Researcher: The target is a toxin-antitoxin system YwqK family antitoxin from Bacteroidota.

Target sequence: MKRALFLVSFLIIVSPSSWAQIKLLNNGIAEDLTYYENGNIMEKGYFKNGSKAGKWVEYYENQQRKSVKYYNENGEPIGKWTTWYENGQKWNSVSYENGKVEGAWTYWYKNGNKWHQLSYNNGQLQGDWAYWRKSGEKAGRGIYKVDTTKG

Starting minibinder: SEEEIEKFEEAIDSLTFLVLHVPNPNDIDPNAIEIDIFDENSEAAKEIKKFLEEILKKGKISKEEFIEELKKAREEFKKKMKQ

The predicted pose of the binder on its target:
Amino acid sequence: MKRALFLVSFLIIVSPSSWAQIKLLNNGIAEDLTYYENGNIMEKGYFKNGSKAGKWVEYYENQQRKSVKYYNENGEPIGKWTTWYENGQKWNSVSYENGKVEGAWTYWYKNGNKWHQLSYNNGQLQGDWAYWRKSGEKAGRGIYKVDTTKG
Amino acid sequence: SEEEIEKFEEAIDSLTFLVLHVPNPNDIDPNAIEIDIFDENSEAAKEIKKFLEEILKKGKISKEEFIEELKKAREEFKKKMKQ
């Protein structure tokens, strides 16, 4: 008895200037591809049992990356999520551990210099906040914490 | 001066960003905020500190109200520095 792999595709018009293709794979996996009018990929990712899974990539029309995000098989965020400006410089970056933000959430100016940084522990904003000037020098900082005495 | 206006606007933009990301802006501690850390005589830094102390003193400000007050402070400072 042969095991069969089924590949089924659905074409979907997402907007006047874009269209999508959903490829059904085996084992509850579906591939999502969205395209610009010029045929370049706009978005690529996978679903597992109806939830986002694996690596998801968005692109600008000039084919530079717009975002890279990762999901576990339950659709929860994992790994390092990065978003870029159209000029290829990073816009923001954050890491997820066990579905929760952990460590620094960093933002940059279009020139590649840091703009803001927030600190997280176990999904909660915790203390450190900083900002920089476009010239690259640190201009300020602060501490944010939840005051549990206020209820 | 134009430098002080730019410093104030950078700080306002950064505080707006912080307010949008925090669960409760009333938990921001104005005494733990340092603006323009290389120039303690900065007019921008003094005005930002004064603004934070005044707005958080009353408590229970919403994010929307906080952001609106930041917009007002931005325009007031620009007007002050151009005279």

Modeller: All structures and outcomes here are computed predictions, untested by experiment.

Researcher: What does E34P do? In the binder's strand, E34 packs against the target's R141 and makes a backbone hydrogen bond with it.

Modeller: It scores below the starting design, and its placement on the target is uncertain. Proline has no backbone NH to donate, so it probably disrupts the pairing between the two strands.

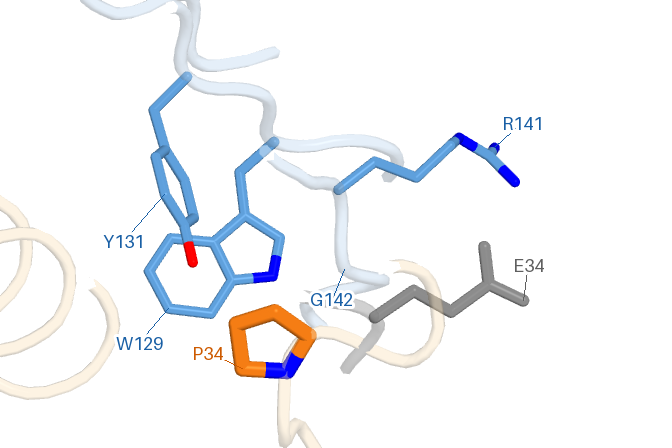
E34P near target W129, Y131, R141 and G142, with the old side chain gray, the new one orange and target residues blue. Only one of the repeated predictions is pictured each time, with dashes for its possible hydrogen bonds; the discussion ignores those that don't recur across predictions.

Researcher: And K7R+E10R+I33Y? Helix residue K7 grazes target R133, E10 forms a salt bridge with it, and strand residue I33 rests on target W129.

Modeller: A predicted loss, with no reliable pose. Replacing the salt bridge with like charges could repel R133, though the tyrosine may also contribute.

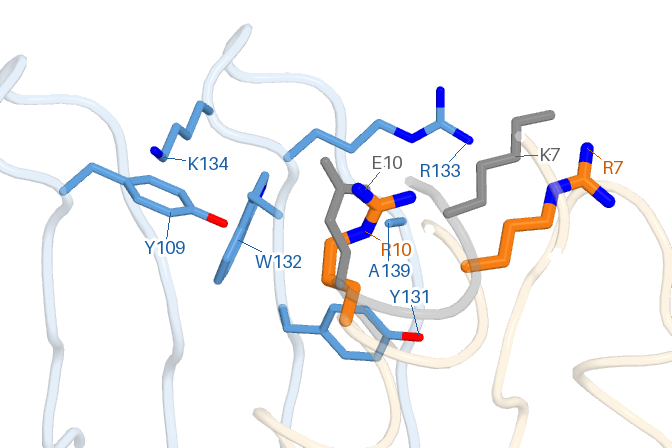
E10R and K7R near target Y131, R133 and K134.

Researcher: What about A11I+A32Y? A11 in the helix brushes target Y131, and A32 in the loop lies against target I143.

Modeller: This mutant scores level with the start and is not kept. I11 still only brushes Y131. Y32 lies along target Y144 through D147 and pairs its backbone with K145, but the added contact brings no clear benefit.

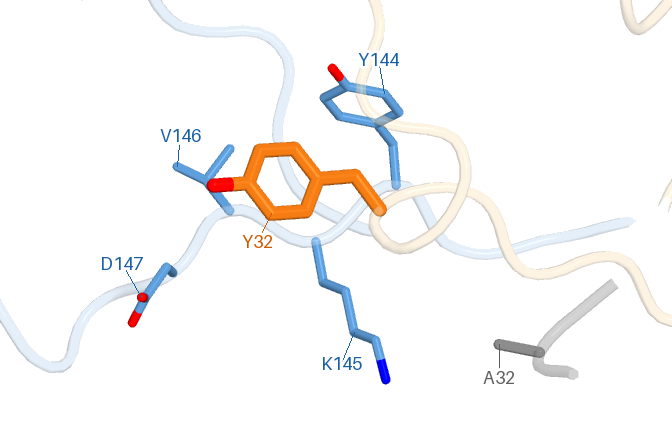
A32Y beside target Y144 through D147, with the old binder laid onto the new pose.

Researcher: I37L alters a loop residue that lightly touches target K138, A139 and G140. How does it fare?

Modeller: It scores above the start and becomes the running best. L37 only skims target Y131 and A139, but binder E34 gains a backbone hydrogen bond to W129 and a salt bridge with K145. The benefit may be indirect, through a reseating of the strand.

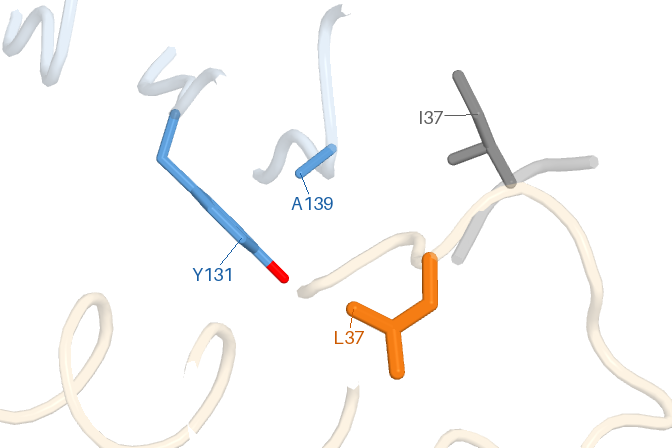
I37L near target Y131 and A139, with the old binder laid onto the new pose.

Researcher: How about S14A+L20K+D27E? S14 in the helix sits against target Y131, while L20 and D27 make no lasting target contact.

Modeller: A large predicted gain, and all three edits join the running best. A14 still meets Y131, and K20 and E27 stay off the target. A small nonpolar side chain may suit that aromatic surface, but the credit cannot be divided.

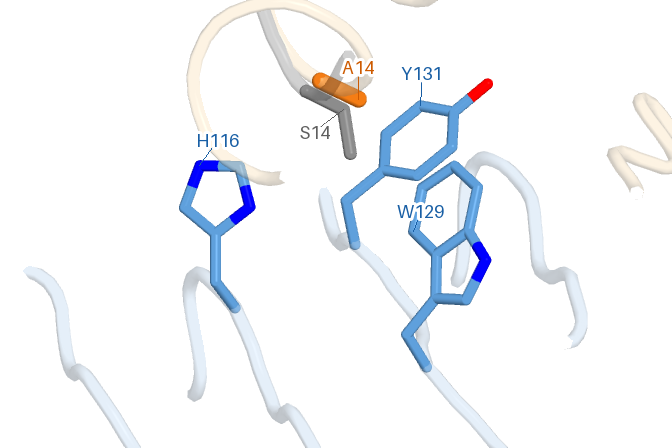
S14A among target H116, W129 and Y131.

Researcher: What happens with A11S+A14V? Both alanines face target Y131, A11 only lightly.

Modeller: The mutant scores far below the running best. S11 loses its contact, and V14 reaches target H116, W129 and Y131, while binder L15 and L18 come away from W129 and L125 respectively. Valine's branch may wedge the helix out of position.

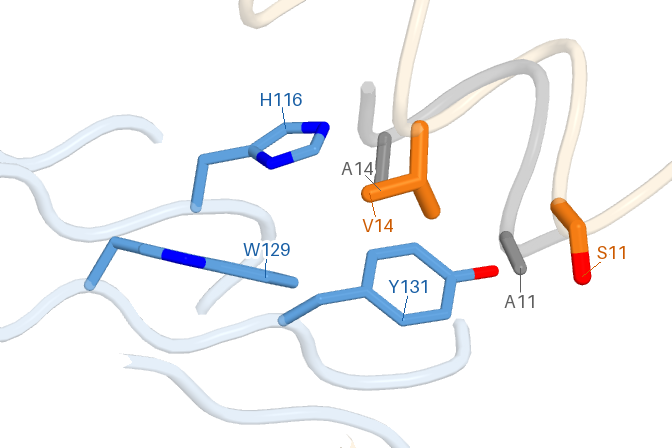
A14V and A11S near target H116, W129 and Y131.

Researcher: And F17T+I33W+E34W? Helix residue F17 packs against target Y107, H116 and L118. I33 now rests on Y144, while E34 pairs with I143, hydrogen-bonds to W129 and bridges to K145.

Modeller: The predicted loss is large, and no dependable pose emerges. Removing the helix's aromatic ring while crowding the strand with tryptophans plausibly upsets both contact patches.

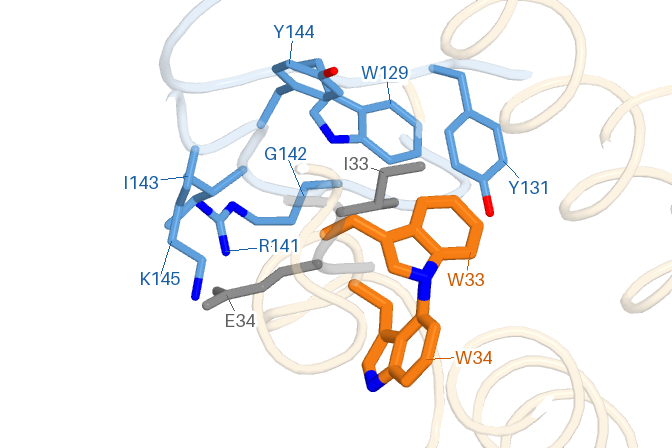
E34W and I33W near target W129, I143, Y144 and K145, with the mutant laid onto the earlier pose.

Researcher: P25Q+A32K changes the loop. P25 has no regular target contact, and A32 touches target Y144 and pairs with the K145 backbone. What follows?

Modeller: A predicted gain, so both edits enter the running best. Q25 grazes target Q124 and Y144. K32 keeps the pairing and lies along Y144, K145 and D147, while binder P23 and N31 gain contacts with Y120 and K145 respectively. Lysine may complement the acidic D147, or removing proline may let the loop settle.

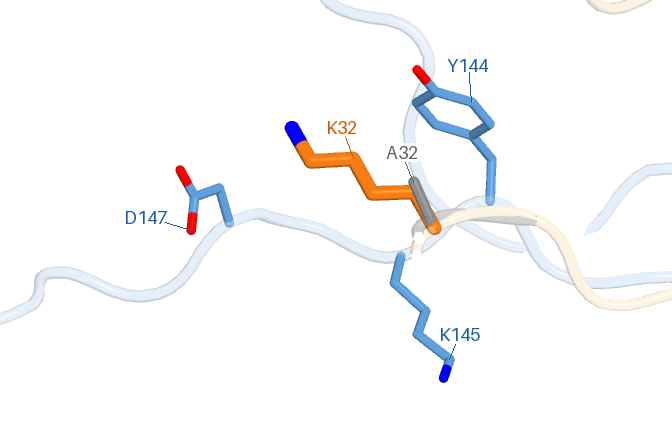
A32K alongside target Y144, K145 and D147.

Researcher: What of A14L+V22N? A14 sits on target Y131, and loop residue V22 on Y144.

Modeller: It scores far below the running best and cannot be placed reliably. As with valine, position 14 may lack room, although asparagine also puts a polar group where V22 met an aromatic ring.

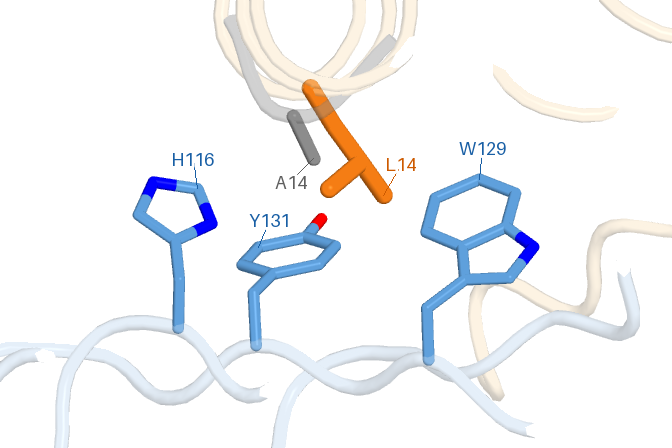
A14L among target H116, W129 and Y131.

Researcher: And P23E+K32F? P23 rests on target Y120, and K32 runs along Y144, K145 and D147.

Modeller: This one is a predicted loss. F32 preserves the lysine's contacts, but E23 only skims Y120, G123 and Q124. Weaker packing at 23 or the missing charge at 32 could be responsible.

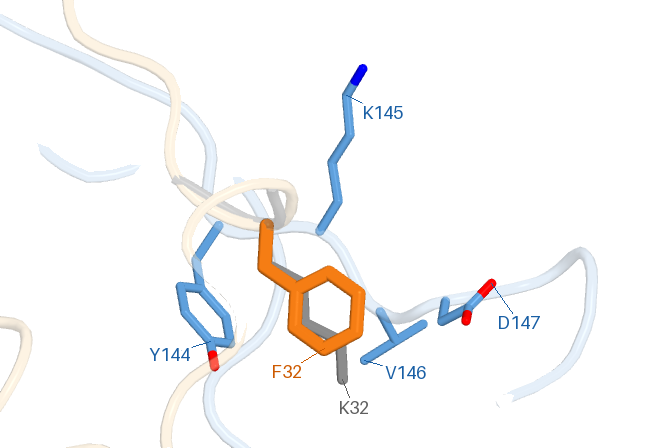
K32F beside target Y144 through D147.

Researcher: How does A11Y+F17M+K32Q compare? A11 brushes target Y131, F17 covers Y107, H116 and L118, and K32 pairs with K145.

Modeller: It scores far below the running best. Y11 packs on Y131 and hydrogen-bonds to R133, and Q32 adds a hydrogen bond to the K145 backbone. M17 loses L118, however, so the missing ring may outweigh those additions.

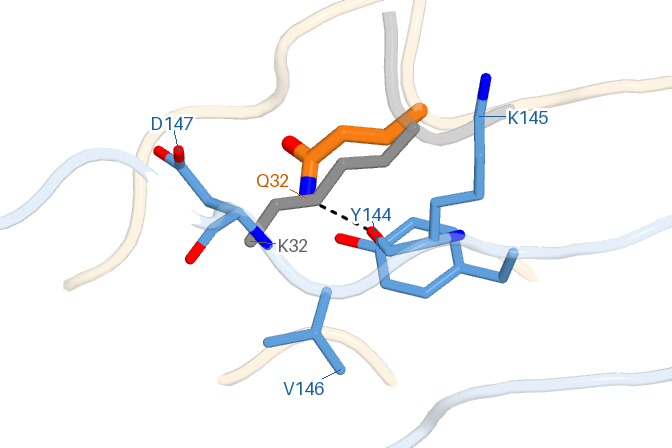
K32Q beside target Y144 through D147.

Researcher: What about H21P+E34D? Helix residue H21 packs on target Y107 and L118 and hydrogen-bonds to Y107 and Y120. E34 engages W129, I143 and K145.

Modeller: A large predicted loss. P21 has no lasting target contact and may distort the helix end. D34 keeps its pairing with I143 but loses W129 and the K145 salt bridge, perhaps because it is shorter.

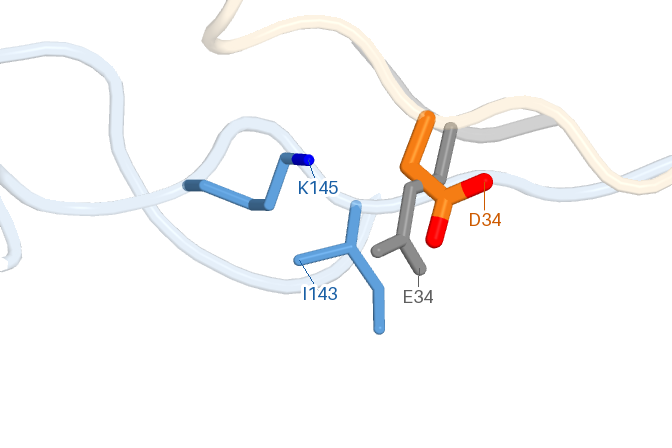
E34D near target I143 and K145.

Researcher: And K32W+I35H+F38R? K32 lies along target Y144, K145 and D147, strand residue I35 on W129 and Y131, and loop residue F38 across K138 through R141.

Modeller: The mutant scores below the running best. W32 keeps the backbone pairing, and H35 adds a hydrogen bond to Y131. R38 forms a salt bridge with E137 but comes close to the positive R133. That repulsion, or reduced nonpolar packing, may explain the loss.

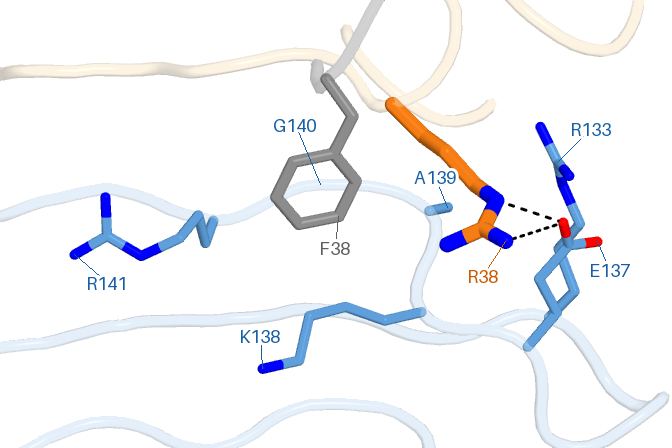
F38R near target R133 and E137 through R141.

Researcher: What does L15I+K32L do? L15 in the helix packs against target W129, and K32 against Y144, K145 and D147.

Modeller: It scores about even, so the running best stands. I15 touches W129 only lightly, and L32 retains the lysine's contacts. This suggests that a charge at 32 is not essential.

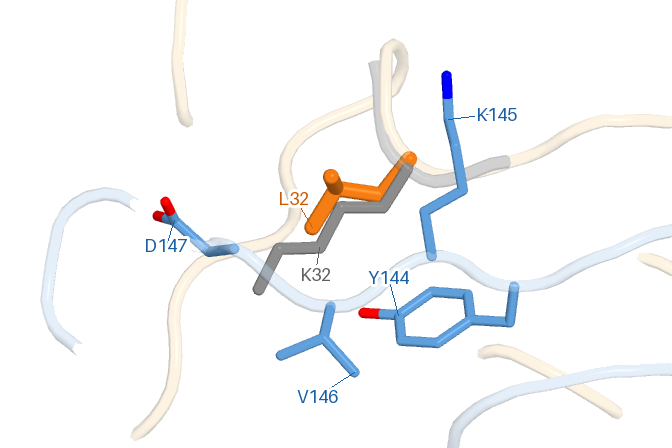
K32L beside target Y144 through D147.

Researcher: And F17Q alone, replacing the ring that covers target Y107, H116 and L118?

Modeller: The predicted loss is large. Q17 hydrogen-bonds to Y107 and touches W115 and H116, but loses L118. This edit isolates position 17, and a polar amide seems a poor substitute for its broad hydrophobic ring.

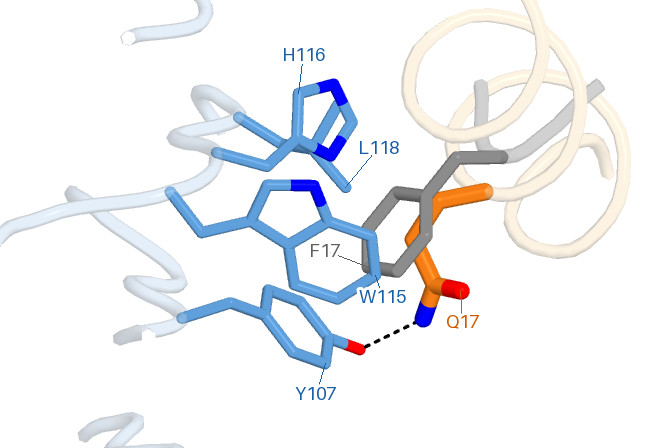
F17Q among target Y107, W115, H116 and L118.

Researcher: How about L15W+L18V+H21F in the helix? L15 meets target W129, L18 spans L125, W129 and Y144, and H21 engages Y107, L118 and Y120.

Modeller: It scores far below the running best, without a trustworthy pose. Tryptophan may crowd W129, valine shortens the reach at 18, and phenylalanine cannot make histidine's side-chain hydrogen bond. Any could be responsible.

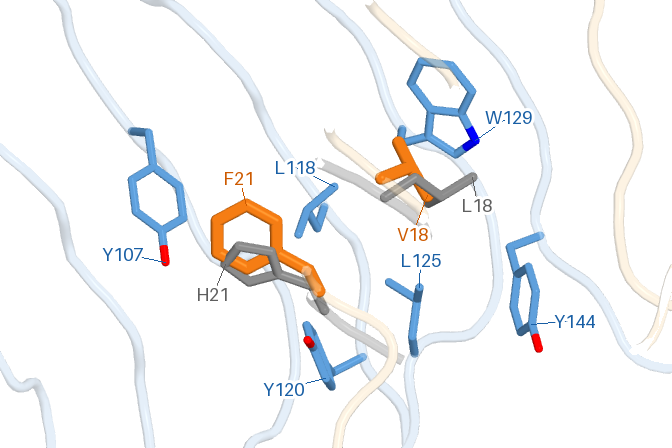
H21F and L18V near target Y107, L118, Y120, L125, W129 and Y144.

Researcher: What about I33Y alone? I33 rests on target Y144.

Modeller: That gives a large predicted loss. Y33 still meets Y144, but binder P23 leaves Y120, and N31 and E34 lose their hydrogen bonds to K145 and W129 respectively. The larger ring probably displaces the neighbouring loop and strand.

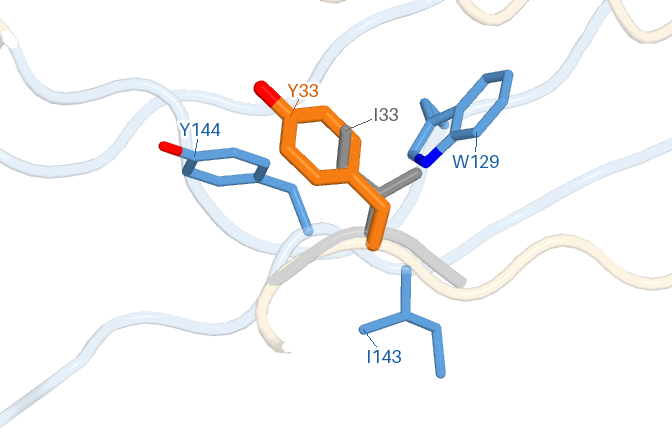
I33Y near target W129, I143 and Y144.

Researcher: Which design is best overall?

Modeller: The one carrying S14A+L20K+P25Q+D27E+A32K+I37L. It scores far above the start, with a confidently predicted interface.

Final sequence: SEEEIEKFEEAIDALTFLVKHVPNQNEIDPNKIEIDLFDENSEAAKEIKKFLEEILKKGKISKEEFIEELKKAREEFKKKMKQ

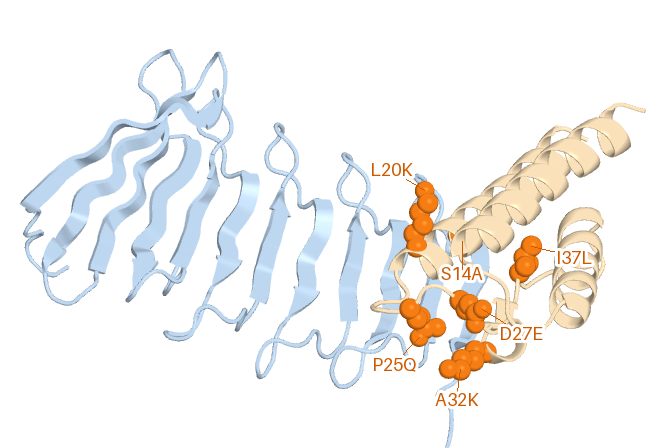
The final complex, with the target pale blue, the binder pale orange and side chains changed from the start as orange spheres.

Researcher: What does this target want from a binder?

Modeller: The predictions favor a helix on its aromatic face and a strand paired along its edge. In the helix, the clearest preference is phenylalanine at 17, against target Y107, H116 and L118. Mutants with several edits also point to alanine at 14, leucine at 18, histidine at 21 and glutamate at 10, opposite target R133.

Along the loop and strand, binder positions 32, 34 and 36 pair with target K145, I143 and R141. Position 32 tolerates lysine or leucine, while 33 favors isoleucine over tyrosine. Glutamate at 34 reaches K145, I35 and F38 supply nonpolar packing, and 37 favors leucine over isoleucine.

The predictions argue against proline at 34, glutamine at 17 and bulk at 33, and less directly against larger residues at 14 or positive charge near target R133. Extra contacts alone do not ensure a predicted gain.